Tuning a minibinder against an Archaeoglobus SCP2 protein

The target is an SCP2 sterol-binding domain-containing protein from Archaeoglobus. The site is largely helical, with contributions from strands and loops, and combines hydrophobic patches with a charged stretch.

Target sequence: MQVEYSRDELGFATILGKILEEKLRDGKKEEIARRINGSVTVECRDLKMSATITFKGDRVVVENGSGGKYLISADLQTLNGLTFGKIGLLGTVKLVIKGRLKIKGMTFAMKFRKLLG

Starting binder, 65 residues: DKEKVVKILKILLSWFRFYKFNGDDGGFSKSDIRFIKRFAKDLPDYLKRNYSPEEIKEIFKLAEQ

The two are predicted to dock like this:
Amino acid sequence: MQVEYSRDELGFATILGKILEEKLRDGKKEEIARRINGSVTVECRDLKMSATITFKGDRVVVENGSGGKYLISADLQTLNGLTFGKIGLLGTVKLVIKGRLKIKGMTFAMKFRKLLG
Amino acid sequence: DKEKVVKILKILLSWFRFYKFNGDDGGFSKSDIRFIKRFAKDLPDYLKRNYSPEEIKEIFKLAEQ
Repeated sequence: MQVEYSRDELGFATILGKILEEKLRDGKKEEIARRINGSVTVECRDLKMSATITFKGDRVVVENGSGGKYLISADLQTLNGLTFGKIGLLGTVKLVIKGRLKIKGMTFAMKFRKLLG
Repeated sequence: DKEKVVKILKILLSWFRFYKFNGDDGGFSKSDIRFIKRFAKDLPDYLKRNYSPEEIKEIFKLAEQ
């Protein structure tokens, strides 16, 4: 699956794009990504950076900025845990309850989590 | 944009700290570690192309705050 993002300019979309490109080398994760519809803004609160990931079925587009239909917002420590850590469904719910993670579009977020973890 | 580069370097440094405190049992797959190491090799080349040695020192100092 093709992941489209700026490769010439270093930005938050570049970071997320490279992460997704690596994760989607796994055929099971690629299949999950093909069934996801919509766009999600990932916001890193403490660094004040955001990027929006748009799932197009056959490709994924990552762009700096906001405006996605859905939202995942947290500080960098929490985003790292979600991206690289072994945080399962219960751990994710605990982060939301503690206020460390804000989610708009819970059904979408649960599918997206499987893509990262 | 120097401010943006500082933020990206903060992200990279946070990955190394996250790995240091969590170890292999803490969550990083071999694929994730390989990705982080590859990204850590690419960033110095980007900095040298776009910034002077003095600017690079300042960028690292700001990113470690």

The binder meets the site mainly through its first two helices. Every structure here, and every gain, loss or lack of change, is a computational estimate rather than a measurement. Each design makes one or more swaps in the best design so far, called the template, and only an improvement replaces it.

Is lysine 4 to tyrosine likely to hurt the interaction? This first-helix lysine only grazes target Glu9, Leu10, Gly11 and Met49.

Result: No, predicted binding stays about the same. Tyrosine rests against target Gly11 and Met49 and hydrogen-bonds to the Phe12 backbone, without clear benefit.

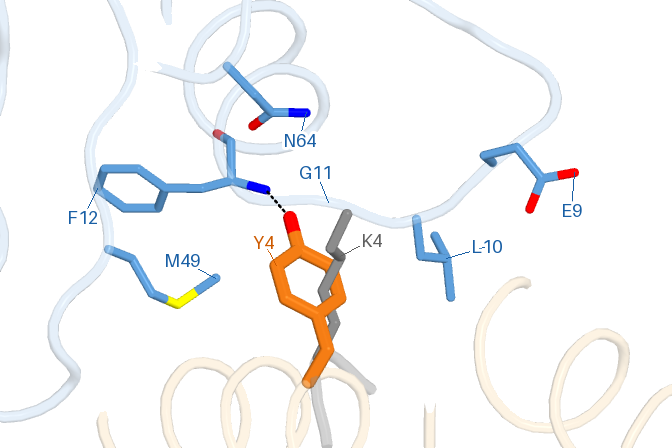
Lysine 4 to tyrosine, with the old side chain gray, the new one orange, and target residues, including Gly11, Phe12 and Met49, blue. Throughout, dashed lines are the polar contacts of just the one model drawn; the text counts only contacts that most of the models share.

Does binding go down after serine 14 to leucine? This first-helix serine touches target Leu76 and hydrogen-bonds to Asn80.

Result: Yes, predicted binding falls sharply, and the binder cannot be placed reliably. Leucine cannot make that hydrogen bond and may be too bulky here.

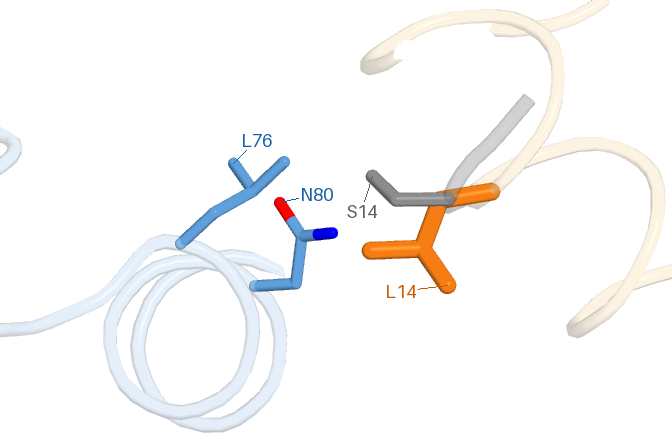
Serine 14 to leucine, beside target Leu76 and Asn80.

Would lysine 7 to leucine, lysine 10 to glutamate, aspartate 32 to glutamate and arginine 34 to glutamate make the binder worse or better? Both first-helix lysines touch target Leu47, and binder Lys7 also hydrogen-bonds to its backbone and touches target Met49. On the second helix, Asp32 pairs with target Lys23 and touches Phe84, while binder Arg34 skims target Glu22.

Result: Far worse, by prediction, with no dependable bound structure. Losing the backbone hydrogen bond or adding negative charge may contribute, but the swaps cannot be separated.

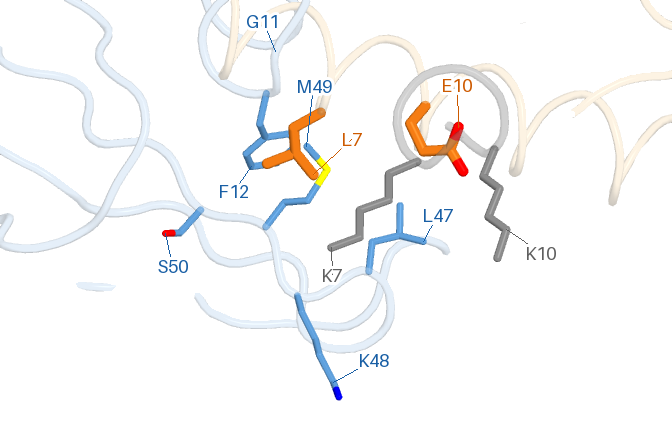
Lysine 7 to leucine and lysine 10 to glutamate, laid onto the template's pose near target Leu47, Lys48 and Met49.

How would lysine 7 to glutamate, serine 14 to valine, phenylalanine 39 to tryptophan and tyrosine 46 to isoleucine change the interaction? The first two residues hydrogen-bond to target Leu47 and Asn80. On the second helix, the phenylalanine meets target Ile15 and Lys18, and the tyrosine meets target Leu10.

Result: They are predicted to weaken it greatly, leaving the binder's placement uncertain. Removing both hydrogen-bonding side chains is one plausible cause.

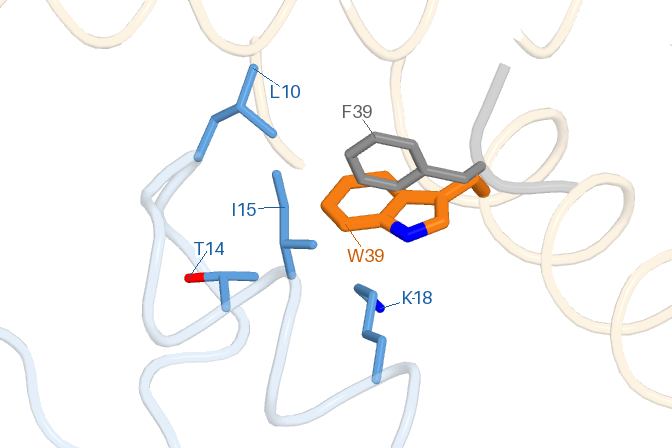
Phenylalanine 39 to tryptophan, near target Ile15 and Lys18.

Should lysine 7 to methionine, phenylalanine 18 to histidine, phenylalanine 28 to leucine and serine 31 to alanine go into affinity maturation? The lysine holds target Leu47, and first-helix Phe18 covers target Asn80, Gly81, Phe84 and Gly85. Binder loop residue Phe28 touches target Phe84, and second-helix Ser31 hydrogen-bonds to target Glu22.

Result: No; they severely undermine predicted binding, and no convincing complex emerges. Lost hydrogen bonds and poorer cover for target Phe84 could both matter.

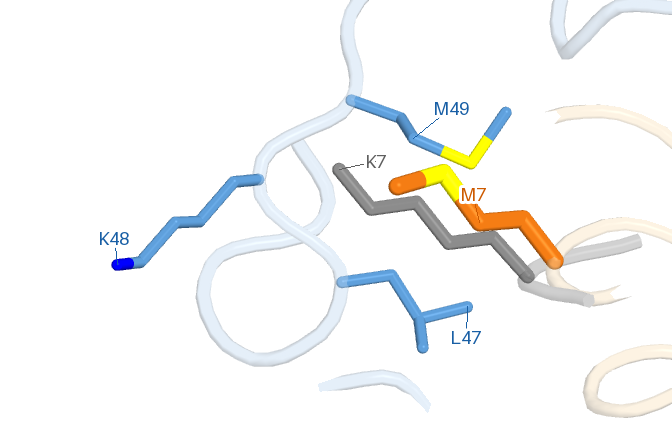
Lysine 7 to methionine, beside target Leu47, Lys48 and Met49.

Is proline 44 to serine likely to hurt? This second-helix proline has no lasting contact with the target.

Result: No, it is predicted to help, and this design becomes the template. Serine makes no steady contact either, but binder Asp42 gains a salt bridge to target Lys18. Proline disrupts helical hydrogen bonding, so removing it may let the helix sit better.

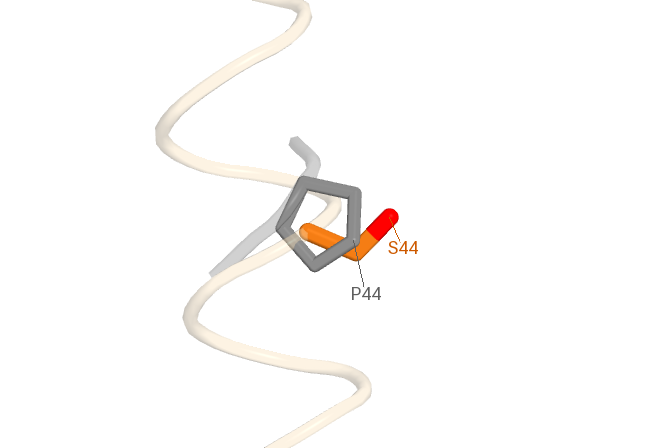
Proline 44 to serine, with no target residue close enough to show.

Does binding drop after glycine 26 to glutamate? This loop glycine only brushes target Lys86.

Result: No, predicted binding stays level. Despite the opposite charge nearby, glutamate finds no steady partner on the target.

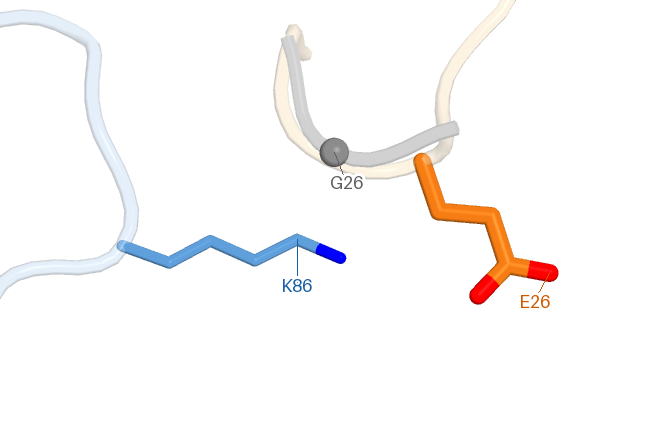
Glycine 26 to glutamate, near target Lys86.

Would serine 14 to phenylalanine, tryptophan 15 to threonine, phenylalanine 35 to leucine and isoleucine 36 to valine make binding worse or better? The serine and tryptophan hydrogen-bond to target Asn80, and the tryptophan also touches target Ile15, Ile19 and Phe84. On the second helix, the phenylalanine lies against target Lys18, Ile19 and Glu22, while the isoleucine grazes target Phe84.

Result: Much worse in the prediction, with no trustworthy placement. Crowding at binder position 14 would fit the earlier swaps there, though the three smaller side chains may contribute.

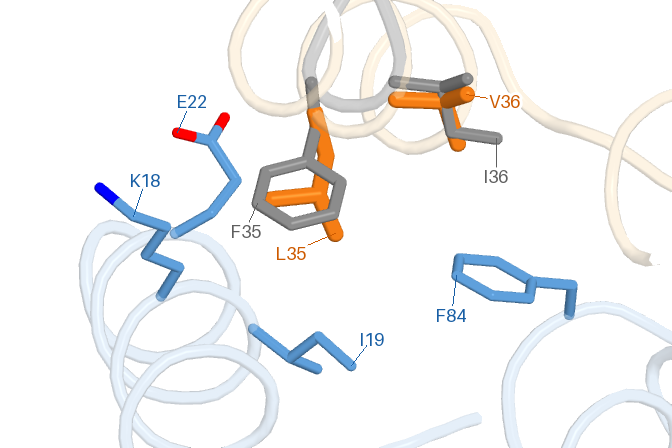
Phenylalanine 35 to leucine and isoleucine 36 to valine, near target Lys18, Ile19, Glu22 and Phe84.

How would isoleucine 8 to leucine change the interaction? This first-helix residue nestles against target Leu10, Gly11, Ile15 and Met49.

Result: It is predicted to weaken it. Leucine loses target Met49, binder Trp15 loses target Ile19, and binder Phe39 loses target Lys18. With these neighbours, the different branching may shift how the helices sit.

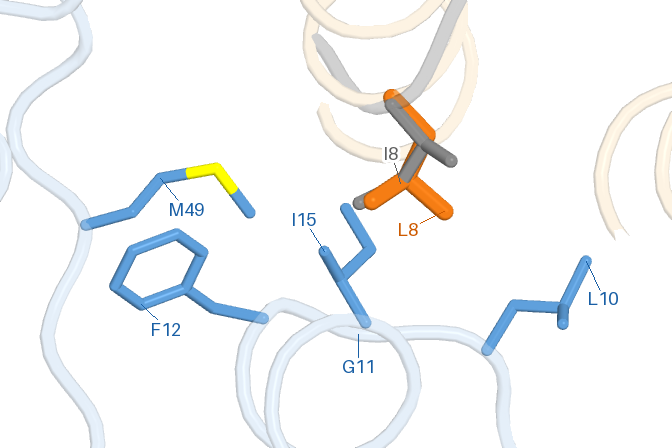
Isoleucine 8 to leucine, among target Leu10, Gly11, Ile15 and Met49.

Should tyrosine 46 to phenylalanine go forward? The tyrosine leans on target Leu10.

Result: Optional; predicted binding seems unaffected, and the template stands. Phenylalanine keeps the contact, suggesting the hydroxyl is dispensable.

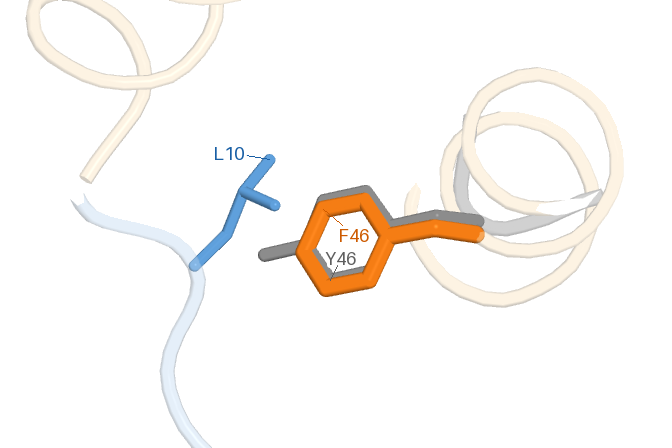
Tyrosine 46 to phenylalanine, beside target Leu10.

Are lysine 4 to leucine, isoleucine 11 to alanine, phenylalanine 28 to leucine and leucine 43 to phenylalanine likely to hurt? In this template the lysine forms a salt bridge with target Glu9, and first-helix Ile11 sits among target Phe12, Ile15, Leu47 and Leu76. Binder Phe28 touches target Phe84, and second-helix Leu43 skims target Leu10.

Result: Yes, predicted binding suffers. Binder Leu4, Leu28 and Phe43 touch target Gly11, Phe84 and Leu10 respectively, but alanine keeps only target Leu76, and some packing elsewhere is lost. An underfilled hydrophobic hollow is a likely cause, though not isolated here.

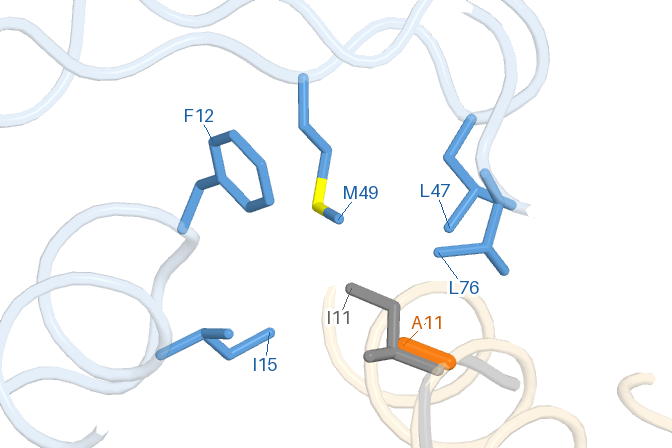
Isoleucine 11 to alanine, among target Phe12, Ile15, Leu47 and Leu76.

Does binding go down after isoleucine 8 to leucine, tryptophan 15 to asparagine, phenylalanine 28 to methionine and aspartate 32 to asparagine? The isoleucine sits on the patch around target Gly11. The other three touch target Phe84, with the tryptophan also reaching target Ile15, Ile19 and Asn80, and the aspartate pairing with target Lys23.

Result: No, it is predicted to hold level. Leucine keeps isoleucine's partners this time, and the other three still touch target Phe84, although binder Asn15 loses its remaining partners. Binder Asn32 and Ser31 hydrogen-bond to target Lys23, perhaps offsetting the lost salt bridge.

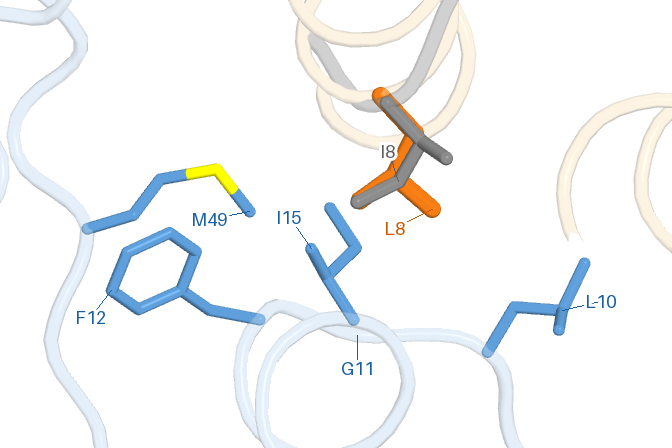
Isoleucine 8 to leucine, near target Leu10, Gly11, Ile15 and Met49.

Would lysine 4 to tyrosine with isoleucine 8 to leucine be worse or better? The lysine pairs with target Glu9, and the isoleucine touches target Leu10, Gly11, Ile15 and Met49.

Result: Worse, by prediction. Tyrosine again hydrogen-bonds to the target's Phe12 backbone, but leucine loses target Ile15 and Met49. Binder Trp15 and Phe39 lose the same contacts as with leucine alone, pointing to that swap.

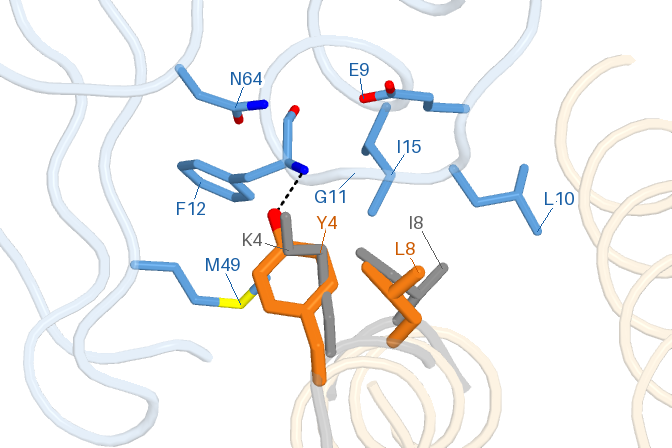
Isoleucine 8 to leucine and lysine 4 to tyrosine, near target Gly11, Phe12, Ile15 and Met49.

How would tyrosine 46 to glutamine change the interaction? The tyrosine's partner is target Leu10.

Result: Little change is predicted. Glutamine still touches target Leu10 and adds a hydrogen bond to the target's Asp8 backbone, so a ring seems unnecessary here.

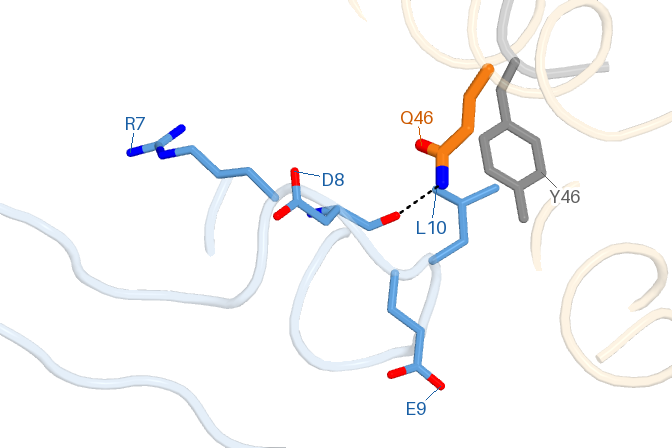
Tyrosine 46 to glutamine, near target Asp8 and Leu10.

Should serine 31 to tyrosine and phenylalanine 39 to methionine go forward? The serine hydrogen-bonds to target Glu22, and the phenylalanine touches target Ile15 and Lys18.

Result: Optional; computed binding is about the same, so the template stays. Tyrosine only brushes target Glu22, methionine keeps just target Lys18, and some first-helix packing disappears. The contacts do not explain why this costs so little.

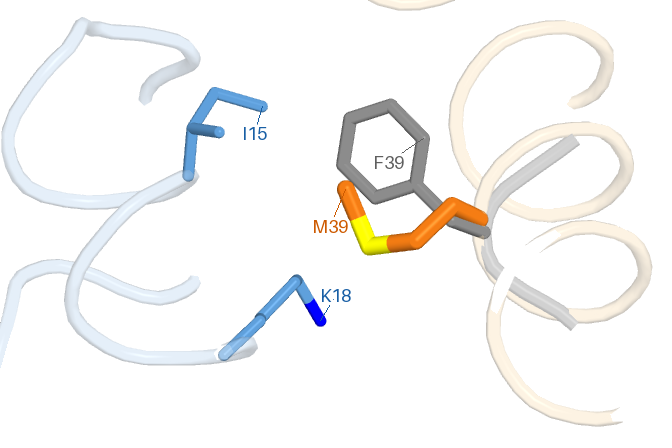
Phenylalanine 39 to methionine, beside target Ile15 and Lys18.

Are lysine 4 to tyrosine, tryptophan 15 to isoleucine, phenylalanine 21 to glutamate and tyrosine 46 to phenylalanine likely to hurt? The lysine pairs with target Glu9, the tryptophan spans target Ile15, Ile19, Asn80 and Phe84, and the tyrosine touches target Leu10. Binder Phe21, on the first helix, has no steady target partner.

Result: No, they are predicted to help, and all four join the template. Binder Tyr4 meets target Gly11, Met49 and the Phe12 backbone, binder Ile15 touches only target Phe84, and binder Phe46 keeps target Leu10. The glutamate stays unengaged. Since the swaps at 4 and 46 are neutral alone, the gain may come from the other two or from the combination.

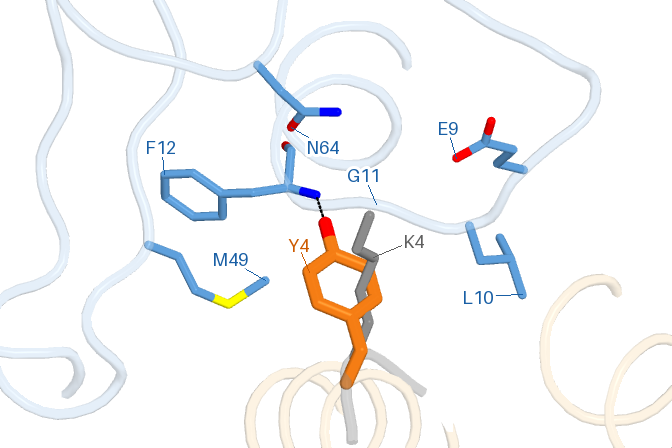
Lysine 4 to tyrosine, near target Gly11, Phe12 and Met49.

Does binding fall after alanine 40 to glycine and glutamate 55 to glutamine? These residues, on the second and third helices, make no lasting target contact.

Result: No, predicted binding stays level. Neither replacement engages the target, and a new contact between binder Phe39 and target Leu10 brings no clear benefit.

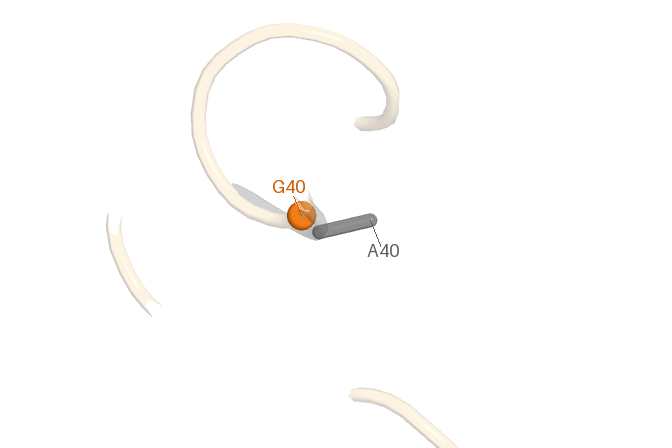
Alanine 40 to glycine, with no target residue near enough to draw.

Would tyrosine 4 to tryptophan and lysine 7 to tyrosine make the binder worse or better? Both residues touch target Met49, and they hydrogen-bond to the backbones of target Phe12 and Leu47 respectively.

Result: Far worse, in the model. Both replacements keep the packing, but tryptophan bonds to the target's Leu10 backbone instead, the bond to target Leu47 vanishes, and binder Lys10 loses that leucine too. Every design replacing Lys7 fares badly, suggesting its hydrogen bond matters, though none changes it alone.

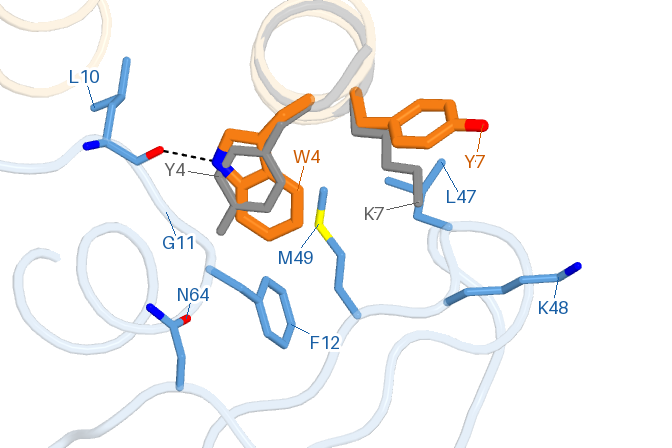
Tyrosine 4 to tryptophan and lysine 7 to tyrosine, near target Leu10, Phe12, Leu47 and Met49.

How would isoleucine 8 to leucine and arginine 38 to serine change the interaction? The isoleucine now touches target Leu10, Gly11 and Ile15. The second-helix arginine forms a salt bridge with target Glu22 but lies near the target's positive Arg25.

Result: They are predicted to strengthen it, and both are kept. Leucine retains target Leu10 and Gly11, while serine hydrogen-bonds to target Lys18. Relieving charge repulsion may outweigh the lost salt bridge. Leucine may also fit better without binder Trp15, which is present both times leucine accompanies a decline.

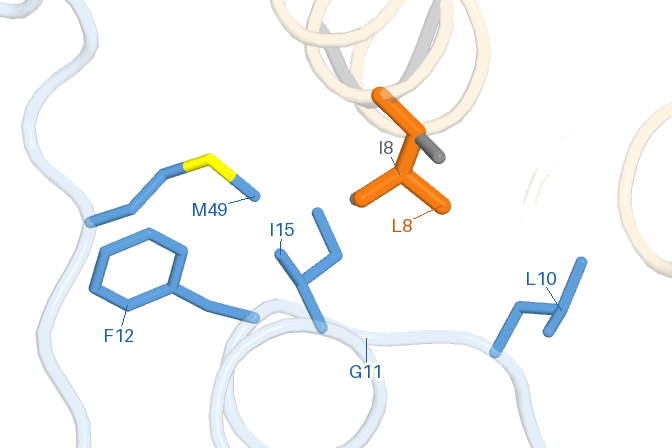
Isoleucine 8 to leucine, near target Leu10, Gly11 and Ile15.

This design is the best overall, with a confidently modelled interface and far better predicted binding than the start. It carries lysine 4 to tyrosine, isoleucine 8 to leucine, tryptophan 15 to isoleucine, phenylalanine 21 to glutamate, arginine 38 to serine, proline 44 to serine and tyrosine 46 to phenylalanine.

Final binder: DKEYVVKLLKILLSIFRFYKENGDDGGFSKSDIRFIKSFAKDLSDFLKRNYSPEEIKEIFKLAEQ

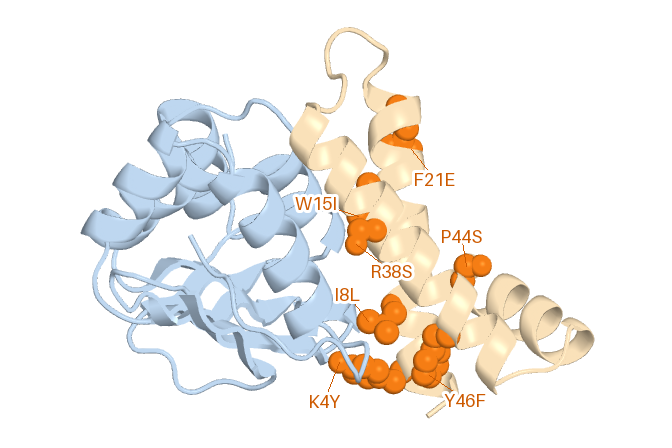
The final complex, with the target pale blue, the binder pale orange and side chains that differ from the start as orange spheres.

The predictions favor a first helix with small, polar Ser14 facing target Asn80, Lys7 reaching the target's Leu47 backbone, and a substantial hydrophobic residue at 11 among target Phe12, Ile15, Leu47 and Leu76. Of these, only position 14 is tested alone. Target Phe84 is covered by binder Ile15, Phe18, Phe28 and Phe35 in the best design, and position 15 does not need tryptophan.

On the second helix, the predictions favor serine over proline at 44, and acidic or small polar partners for the target's lysines: binder Asp32 for target Lys23, and binder Ser38 and Asp42 for target Lys18. Binder position 46 accepts an aromatic ring or glutamine. The predictions argue against bulk at 14, replacing Lys7, shrinking Ile11, combining Leu8 with Trp15 and, more tentatively, a positive charge at 38 beside target Arg25.